**Sequential Substitutions in a Minibinder against Holo-[acyl-carrier-protein] Synthase**

The target was holo-[acyl-carrier-protein] synthase from the Parcubacteria group, in a sequence that may be one domain of the protein.

Target sequence: MIGIDIADIKRFKKIKQEDFSLWEKVFTDSEWEYCFNKPNPSQHLAGIFASKEAVMKAVGSDIMKRYDLIEVTHDGNGKPNVVLKTKEIHKLEISISHDGGLAIAVAIKIK

Starting design, a 63-residue minibinder and the first lead: DDDDDDDDDSFLLRDFRRIAEKLDKRIRKILKNNGDNDDDVDKILEEVYSLLKKELRRYLRIR

This is the structural model for those sequences.
């Protein structure tokens, strides 16, 4: 199954690093640190948010609105990966793109 | 009402085409690394394009 989501980067422009308590239901500590260690945190926040929405669409009702069950990580080359904290193991790949002030994410269930 | 709608549709199609091309390259790489055959890759990409078009239309209607 496949999920796609689009998030407007402007939605995240006013978020400051000290605002974590307002957003901790959506972003993990690790995701927050990753974003705010980058020059443009709002771009990366939007990308992670869109990724979680896309993952929810790809997996379905079991994880809808459960941002806490989804963690987006990045390897040493910056490649995004998704970790699901569900009882069932789902293998997912994600791709994140930024274009025209938008973050676009695709999540694909793989074998 | 007629002319302005046409301009908006043109702008959407240009954005769709550019975004679809980026996703096509990335998704093909993911699927080939996963061992999917060409027929399955094409089917998955068709679904991706359909979903992308739907999401772009929804986004533009909110604007």
């Amino acid at each position: 199954m496949i999920g796609i989501d689009i998030a407007d980067i402007k939605r995240f422009k006013k978020i400051k690093q000290e605002d974590f308590s307002l957003w901790e239901k959506v972003f993990t500590d690790s995701e927050w640190e990753y974003c705010f260690n980058k020059p443009n945190p709002s771009q990366h926040l939007a990308g992670i948010f869109a990724s979680k929405e896309a993952v929810m669409k790809a997996v379905g009702s079991d994880i809808m609105k459960r941002y806490d069950l989804i963690e987006v990580t990045h390897d040493g080359n910056g490649k995004p990966n998704v970790v699901l904290k569900t009882k069932e193991i789902h293998k997912l790949e994600i791709s994140i793109s930024h274009d025209g002030g938008l973050a676009i994410a695709v999540a694909i269930k793989i074998k | 009402d007629d002319d302005d709608d046409d301009d908006d549709d043109s702008f959407l199609l240009r954005d769709f085409r550019r975004i679809a091309e980026k996703l096509d390259k990335r998704i093909r790489k993911i699927l080939k690394n996963n061992g999917d055959n060409d027929d399955d890759v094409d089917k998955i990409l068709e679904e991706v394009y359909s979903l992308l078009k739907k999401e772009l239309r929804r986004y533009l209607r909110i604007r």

Every structure and every binding effect described here was computed, not measured; the effects are plausible, but they remain predictions.

The first variant carried I44G, in the second helix of the binder. Its predicted binding was level with that of the starting design, which stayed the lead. Ile44 had packed against Ile2 of the target, and Gly44, with no side chain, made only slight contact there. Elsewhere, binder Leu23 gained contacts with target Ser95 and Ser97, and binder Leu52 reached target Ile104. These gains may have made up for the lost packing.

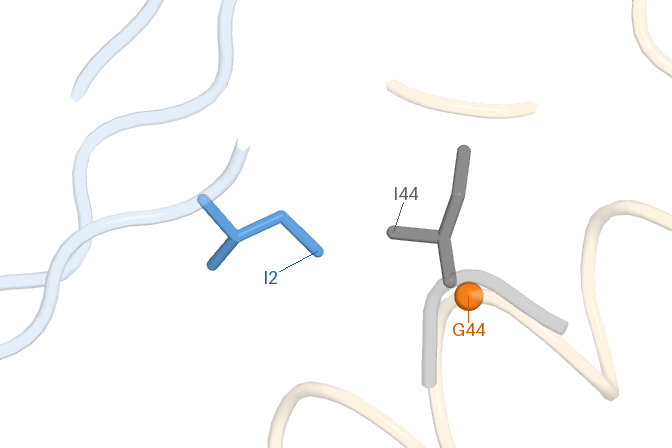
Close-up of I44G, with the old side chain in gray, the new residue in orange and target residue Ile2 in blue. These views use one predicted model apiece and draw its polar contacts as dashes; the text follows the consensus of the predictions, so the two can differ.

I44Q placed a longer, polar side chain at the same position. The calculation again showed no real change, and the starting design was kept. Gln44 also lost most of the contact with target Ile2. At the other end of the interface, binder Leu12 now packed against target Leu102, and binder Asp15 came up against target Asp99, which has the same charge. A polar side chain was tolerated here, which suggests that the Ile2 contact made from position 44 was worth little.

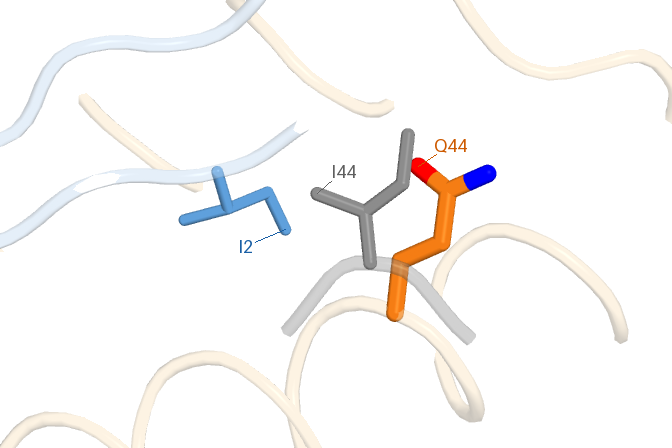
Close-up of I44Q beside target residue Ile2.

In the next variant, L23A shortened a side chain in the middle of the first helix. It scored below the current lead and was set aside. Leu23 had packed on target Val106, whereas Ala23 had no dependable contact with the target. The likely reason is size: alanine is too small to fill the space that leucine had occupied against this hydrophobic residue.

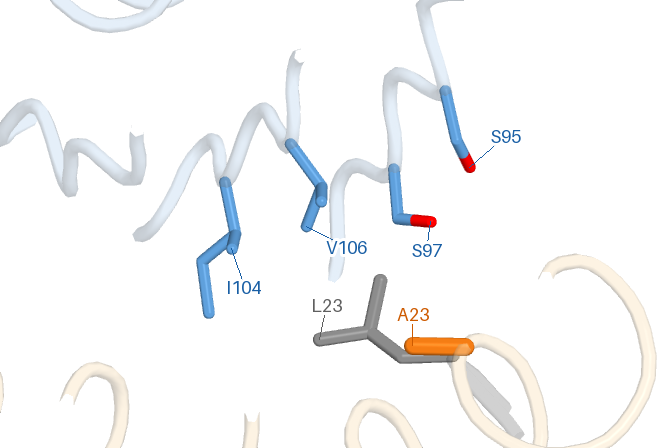
Close-up of L23A, with target residues Ser95, Ser97, Ile104 and Val106.

I19Y/V48I changed one residue in each helix. The pair was disfavored by the calculation, and the lead did not change. Tyr19 kept the contacts of Ile19 with target Asp99 and Ile104. Ile48 still packed on target Ile2 but lost Val48's contact with Ile4, and binder Arg18 no longer packed on Asp99. The lost contacts are in keeping with the lower rank, but the variant does not show which substitution was responsible.

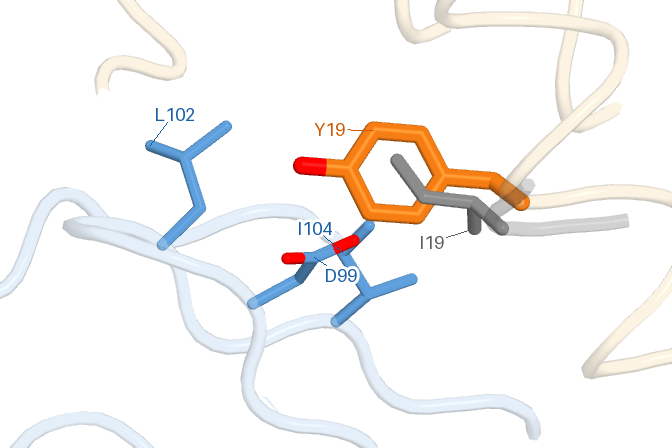
Close-up of I19Y, with target residues Asp99, Leu102 and Ile104.

D36Y/I44T combined a substitution in the loop between the helices with one in the second helix. Computed binding went up by a large margin, and the double variant became the current lead. Asp36 had made no steady contact with the target; Tyr36 packed on target Ile110 and hydrogen-bonded to the backbone of Lys111. Thr44, like the earlier replacements, kept little contact with Ile2, and binder Asn34 gained a hydrogen bond to target Lys91. The two substitutions were not tested apart, but the new contacts of the aromatic ring point to Tyr36 as the likelier source of the gain.

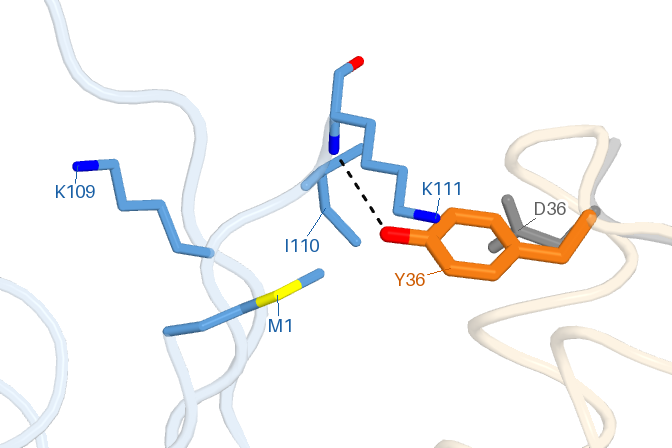
Close-up of D36Y, with target residues Met1, Lys109, Ile110 and Lys111.

Y59F, near the end of the second helix, was tested on this new lead. The variant ranked higher and was carried forward. Tyr59 had hydrogen-bonded to target Asp8 and packed on Asp8 and Leu102. Phe59 gave up the hydrogen bond, kept the packing and added target Ile6. Binder Leu12 gained packing on Leu102, and binder Asp15 a contact with Asp99 and a hydrogen bond to the backbone of Gly101. Against this, Leu23 lost Val106, Arg26 its hydrogen bond to Ser97, and Ile27 its packing on Ile108. The less polar ring probably suited Ile6 and Leu102 better than tyrosine did.

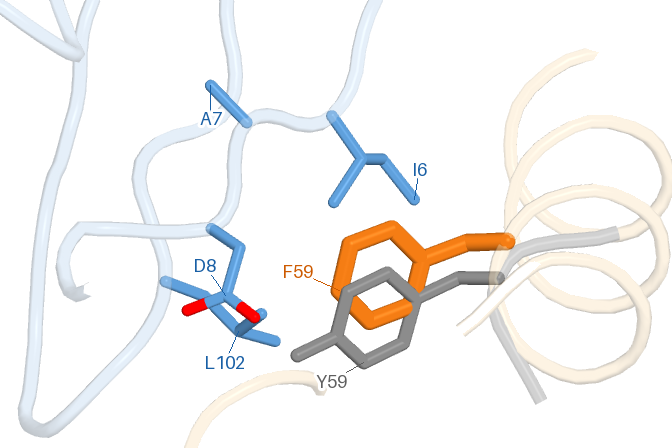
Close-up of Y59F, with target residues Ile6, Ala7, Asp8 and Leu102.

I27N/L51I/L52M altered one position in the first helix and two neighbors in the second. The predicted effect was positive, and all three substitutions entered the lead. Ile27 had packed on target Val106; Asn27 instead hydrogen-bonded to Ser95. Ile51 kept the packing of Leu51 on target Ile2 and Ile4, while Met52 held the contact with Ile4 and added Ile104. The new hydrogen bond and the wider reach of methionine may both have helped, but the gain belongs to the three together.

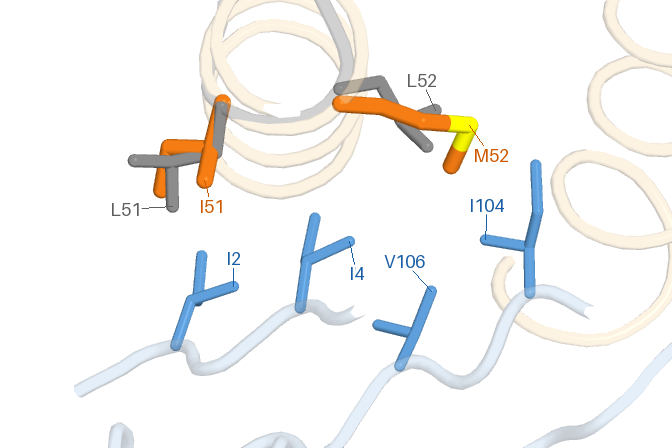
Close-up of L52M and L51I, with target residues Ile2, Ile4, Ile104 and Val106.

V48T exchanged a hydrophobic residue of the second helix for a polar one of similar size. Its score matched that of the current lead, which was retained. Val48 had packed on target Ile2 and Val106; Thr48 held on to Val106 only. The similar size of the two side chains may be why so little changed.

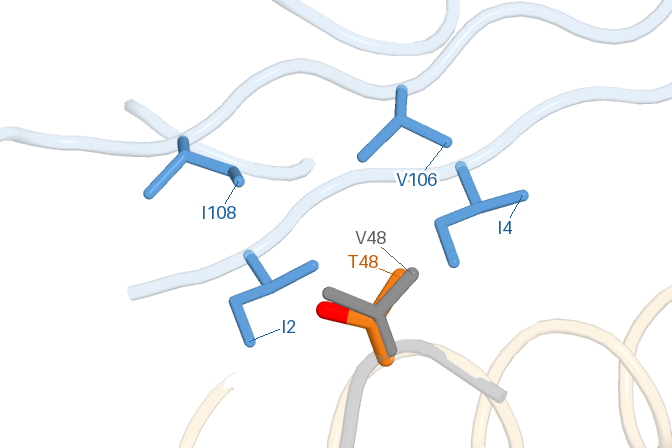
Close-up of V48T, with target residues Ile2, Ile4, Val106 and Ile108.

V48I enlarged the same side chain. Here too the predicted binding was unchanged, and the lead stood. Ile48 packed on target Ile2, Ile4, Val106 and Ile108, twice as many residues as Val48 had touched. At the same time, binder Lys22 lost its salt bridge with target Asp99, a loss that may have offset the extra packing.

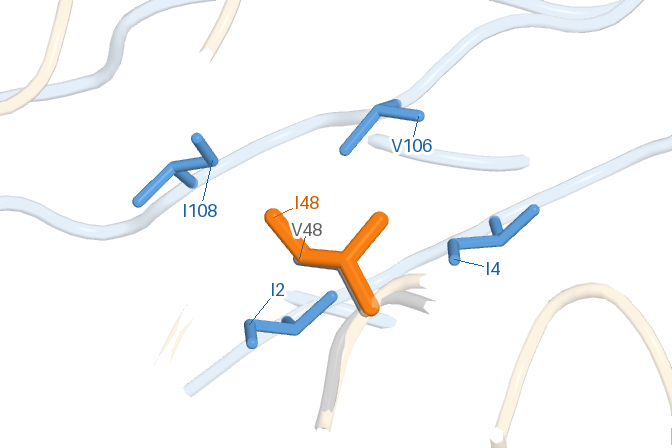
Close-up of V48I, with target residues Ile2, Ile4, Val106 and Ile108.

D15H/N34D/E55D touched three polar positions, two in the first helix and one in the second. The variant ranked lower than the current lead and was not kept. His15 gained a hydrogen bond to target Asp99 but lost the contact with Leu102 and the hydrogen bond to the backbone of Gly101. Asp34 sat close to target Glu93, a like charge, where Asn34 had formed a hydrogen bond. Asp55 lost both the packing on Ile4 and the salt bridge with Lys57 that Glu55 had made. Arg18 and Lys22 of the binder also lost their contacts with Asp99. The poorer charge pairing offers a reasonable explanation, though the three substitutions cannot be ranked against one another.

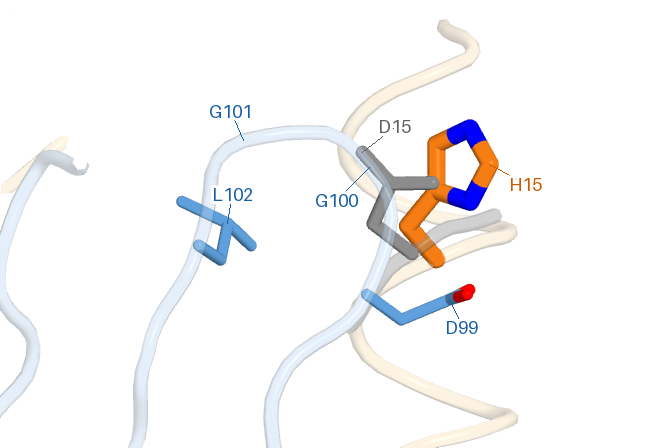
Close-up of D15H, with target residues Asp99, Gly100, Gly101 and Leu102.

R18E/L23P/E55R reversed two charges and put a proline within the first helix. The calculation strongly disfavored it, and the lead was unchanged. Arg18 had packed on target Asp99, Leu23 on Ser95, Ile96, Ser97 and Ile104, and Glu55 on Ile4 and Ile6 with a salt bridge to Lys57. None of the three replacements had a reliably placed contact. Proline tends to disrupt helices, and the new charges matched those of Asp99 and Lys57, so any of the substitutions could have contributed.

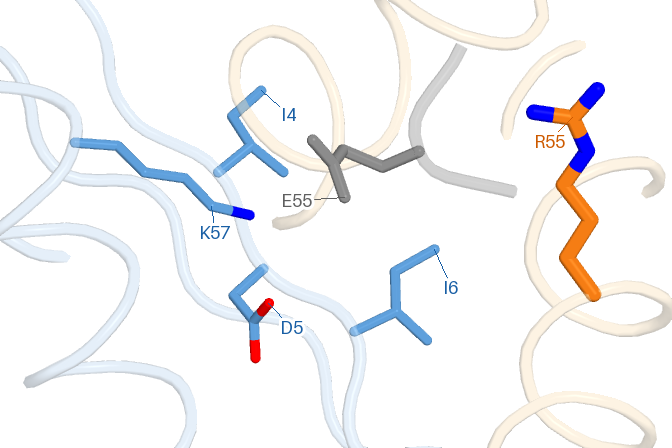
Close-up of E55R, with the variant laid onto the pose of the earlier design, and target residues Ile4, Asp5, Ile6 and Lys57.

D15V removed a negative charge at the start of the first helix. It scored neither above nor below the current lead in any meaningful way, and the lead stayed in place. Asp15 had lain near the like charge of target Asp99 while hydrogen-bonding to the backbone of Gly101. Val15 kept the packing on Asp99, Gly100 and Leu102 without either feature, and binder Arg18 and Lys22 lost their contacts with Asp99. Relief from the like charge may have balanced the lost polar contacts.

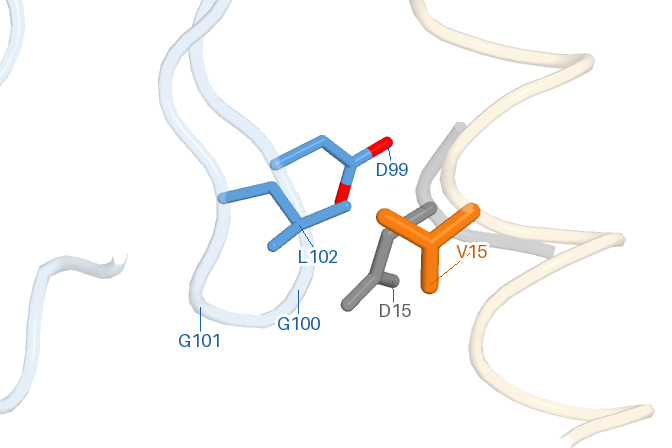
Close-up of D15V, with target residues Asp99, Gly100, Gly101 and Leu102.

D15V/V48I joined two substitutions already seen singly. The pair was computed to bind about as well as the lead, which was not replaced. Val15 again packed on target Asp99, Gly100 and Leu102, and Ile48 again spread over Ile2, Ile4, Val106 and Ile108, while Arg18 and Lys22 lost Asp99. Each substitution had been neutral alone, and the two together showed no sign of reinforcing each other.

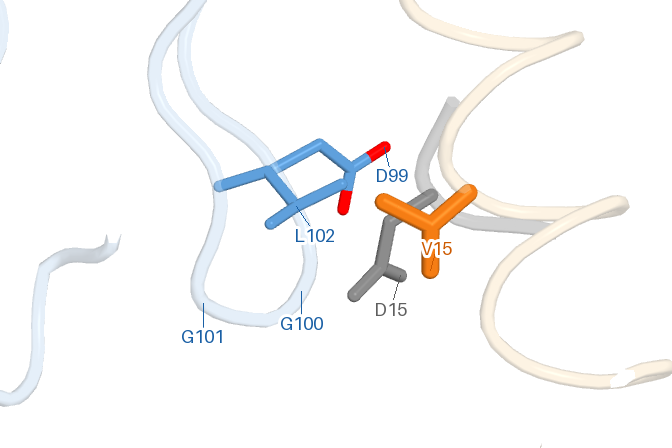
Close-up of D15V in the D15V/V48I variant, with target residues Asp99, Gly100, Gly101 and Leu102.

F16Y/K53Q changed an aromatic residue in the first helix and a lysine in the second. No appreciable effect was predicted, and the lead was kept. Tyr16 retained the packing of Phe16 on target Ile104 and added Ile6, but binder Met52 lost its own contact with Ile104. Position 53 had no steady contact with the target before or after. The aromatic ring common to both residues probably explains the tolerance at position 16.

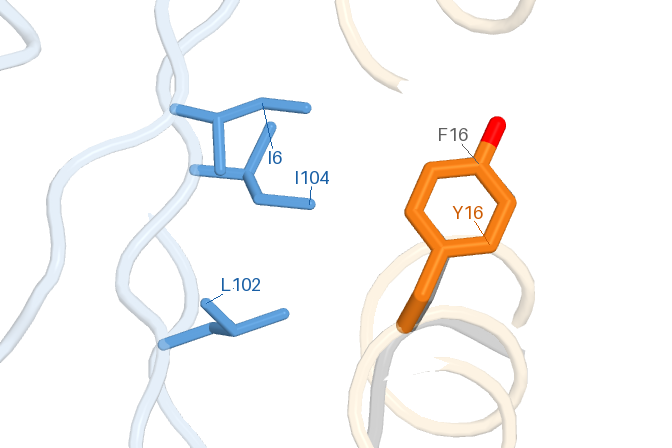
Close-up of F16Y, with target residues Ile6, Leu102 and Ile104.

L23N returned to the middle of the first helix with a polar side chain. Computed binding went down sharply, and the variant was dropped. Leu23 had packed on target Ser95, Ile96, Ser97 and Ile104; Asn23 kept only a hydrogen bond to Ser95. Binder Arg26 gained a hydrogen bond to Ser97, while Asp15 lost its packing on Asp99. The new hydrogen bonds evidently did not replace the hydrophobic packing in the calculation.

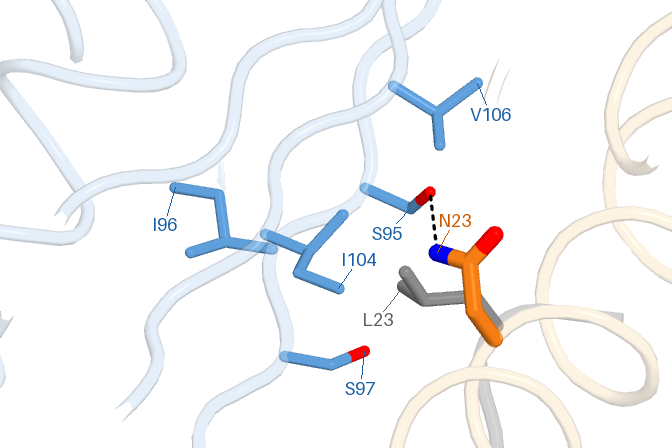
Close-up of L23N, with target residues Ser95, Ile96, Ser97, Ile104 and Val106.

F11Y added a hydroxyl group near the start of the first helix. The score was essentially that of the current lead, and no change was carried forward. Neither Phe11 nor Tyr11 had a steady contact with the target, which fits the lack of effect.

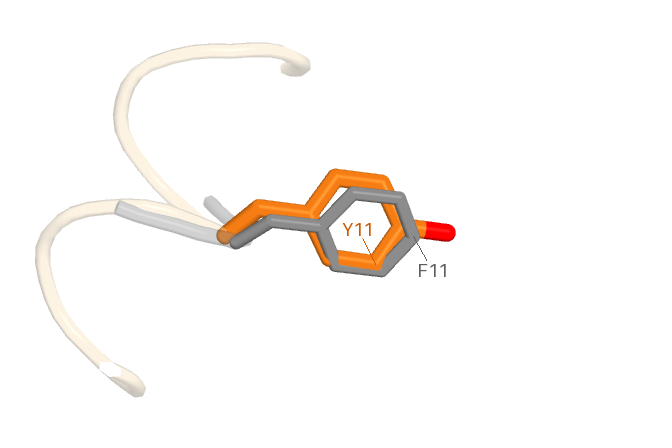
Close-up of F11Y, where no target residue is close enough to be drawn.

F11Y/D15V paired that substitution with the valine tested earlier. Predicted binding held level, so the lead remained as it was. Tyr11 now just reached target Gly100, and Val15 packed on Asp99, Gly100 and Leu102 as before, again with the loss of the Arg18 and Lys22 contacts to Asp99. The slight touch on Gly100 was probably too small to matter.

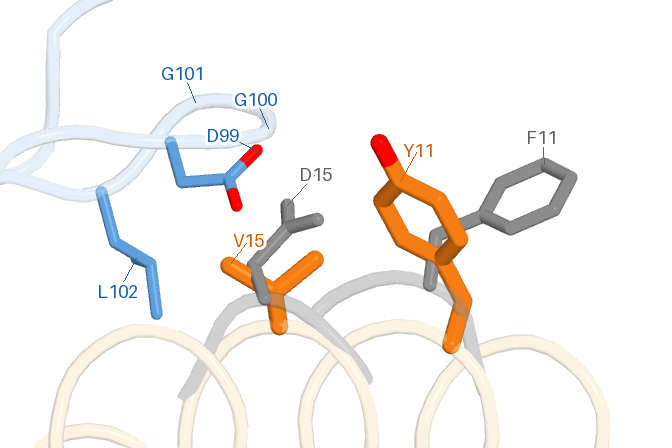
Close-up of D15V and F11Y, with target residues Asp99, Gly100, Gly101 and Leu102.

D15V/D40E combined the same valine with a slightly longer acid at the start of the second helix. The calculation favored neither the variant nor the lead, and the lead was retained. Asp40 had made only marginal contact with target Lys111, and Glu40 made none that was steady. Binder Asn34 gained a hydrogen bond to Lys91, while Arg18 and Lys22 once more lost Asp99. Position 40 had little contact to lose, which may be why the change passed without effect.

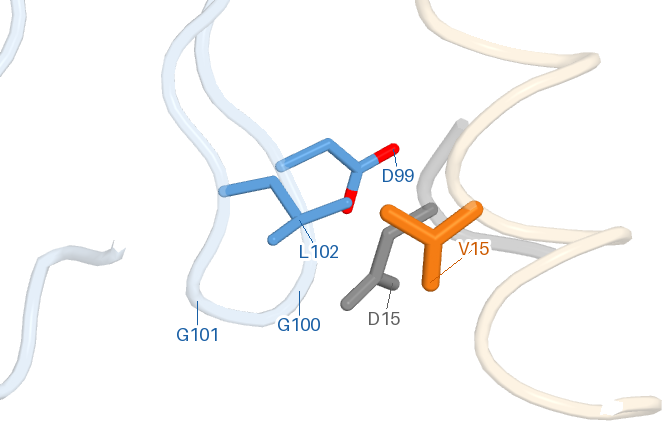
Close-up of D15V in the D15V/D40E variant, with target residues Asp99, Gly100, Gly101 and Leu102.

L23T/F59Y changed the central leucine and restored the tyrosine of the starting design at position 59. The variant ranked far lower than the current lead and was rejected. Thr23 made only a faint contact with target Ser97. Tyr59 kept the packing on Ile6, Asp8 and Leu102 and regained the hydrogen bond to Asp8. Arg26 gained a hydrogen bond to Ser97, but Asp15 lost its contacts with Asp99, Gly101 and Leu102. The lost packing of Leu23 is the likelier cause, although the two substitutions were not separated.

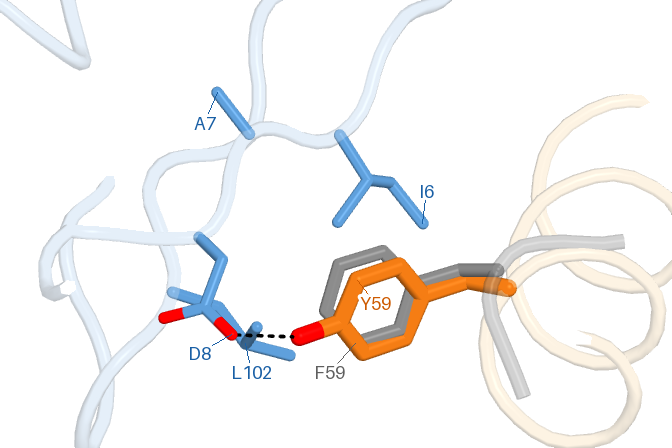
Close-up of F59Y, with target residues Ile6, Ala7, Asp8 and Leu102.

The best design overall was therefore the lead set by I27N/L51I/L52M, which also carried D36Y, I44T and Y59F. Its predicted interface was confident, and it ranked far above the starting design.

Final design: DDDDDDDDDSFLLRDFRRIAEKLDKRNRKILKNNGYNDDDVDKTLEEVYSIMKKELRRFLRIR

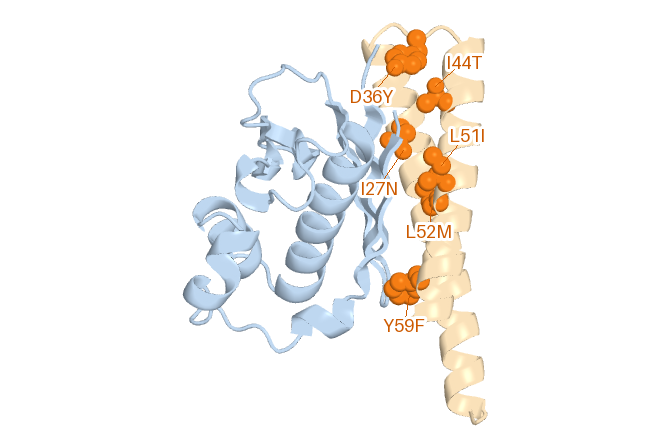
The whole final complex, with the target in pale blue, the binder in pale orange and the side chains that differ from the starting design as orange spheres.

Taken together, the predictions favored a binder that laid hydrophobic side chains along the target's strands. Position 23 was the most demanding: leucine was preferred, and alanine and asparagine each lowered the computed binding when tested alone. Proline and threonine appeared there only in poorly ranked combinations. At position 59, next to target Ile6, Asp8 and Leu102, phenylalanine was favored over tyrosine. Isoleucine at 51 and methionine at 52 suited target Ile2, Ile4 and Ile104, and asparagine at 27 suited Ser95, but these three were credited only as a group. An aromatic residue at 36, reaching Ile110 and Lys111, was probably valuable, though it arrived together with I44T.

Charge called for care at the edges of this hydrophobic surface. Target Asp99 lay within reach of basic residues at 18 and 22, and Lys57 paired with glutamate at 55. The variants that altered positions 18 and 55 ranked lower, but always with other changes present, so keeping Arg18 and Glu55 is a cautious choice rather than an isolated lesson. Positions 11, 15, 44 and 48 accepted the single substitutions tried there with little predicted effect, and so offer room for change. What the predictions advise against most clearly is shortening the leucine at 23 or making it polar.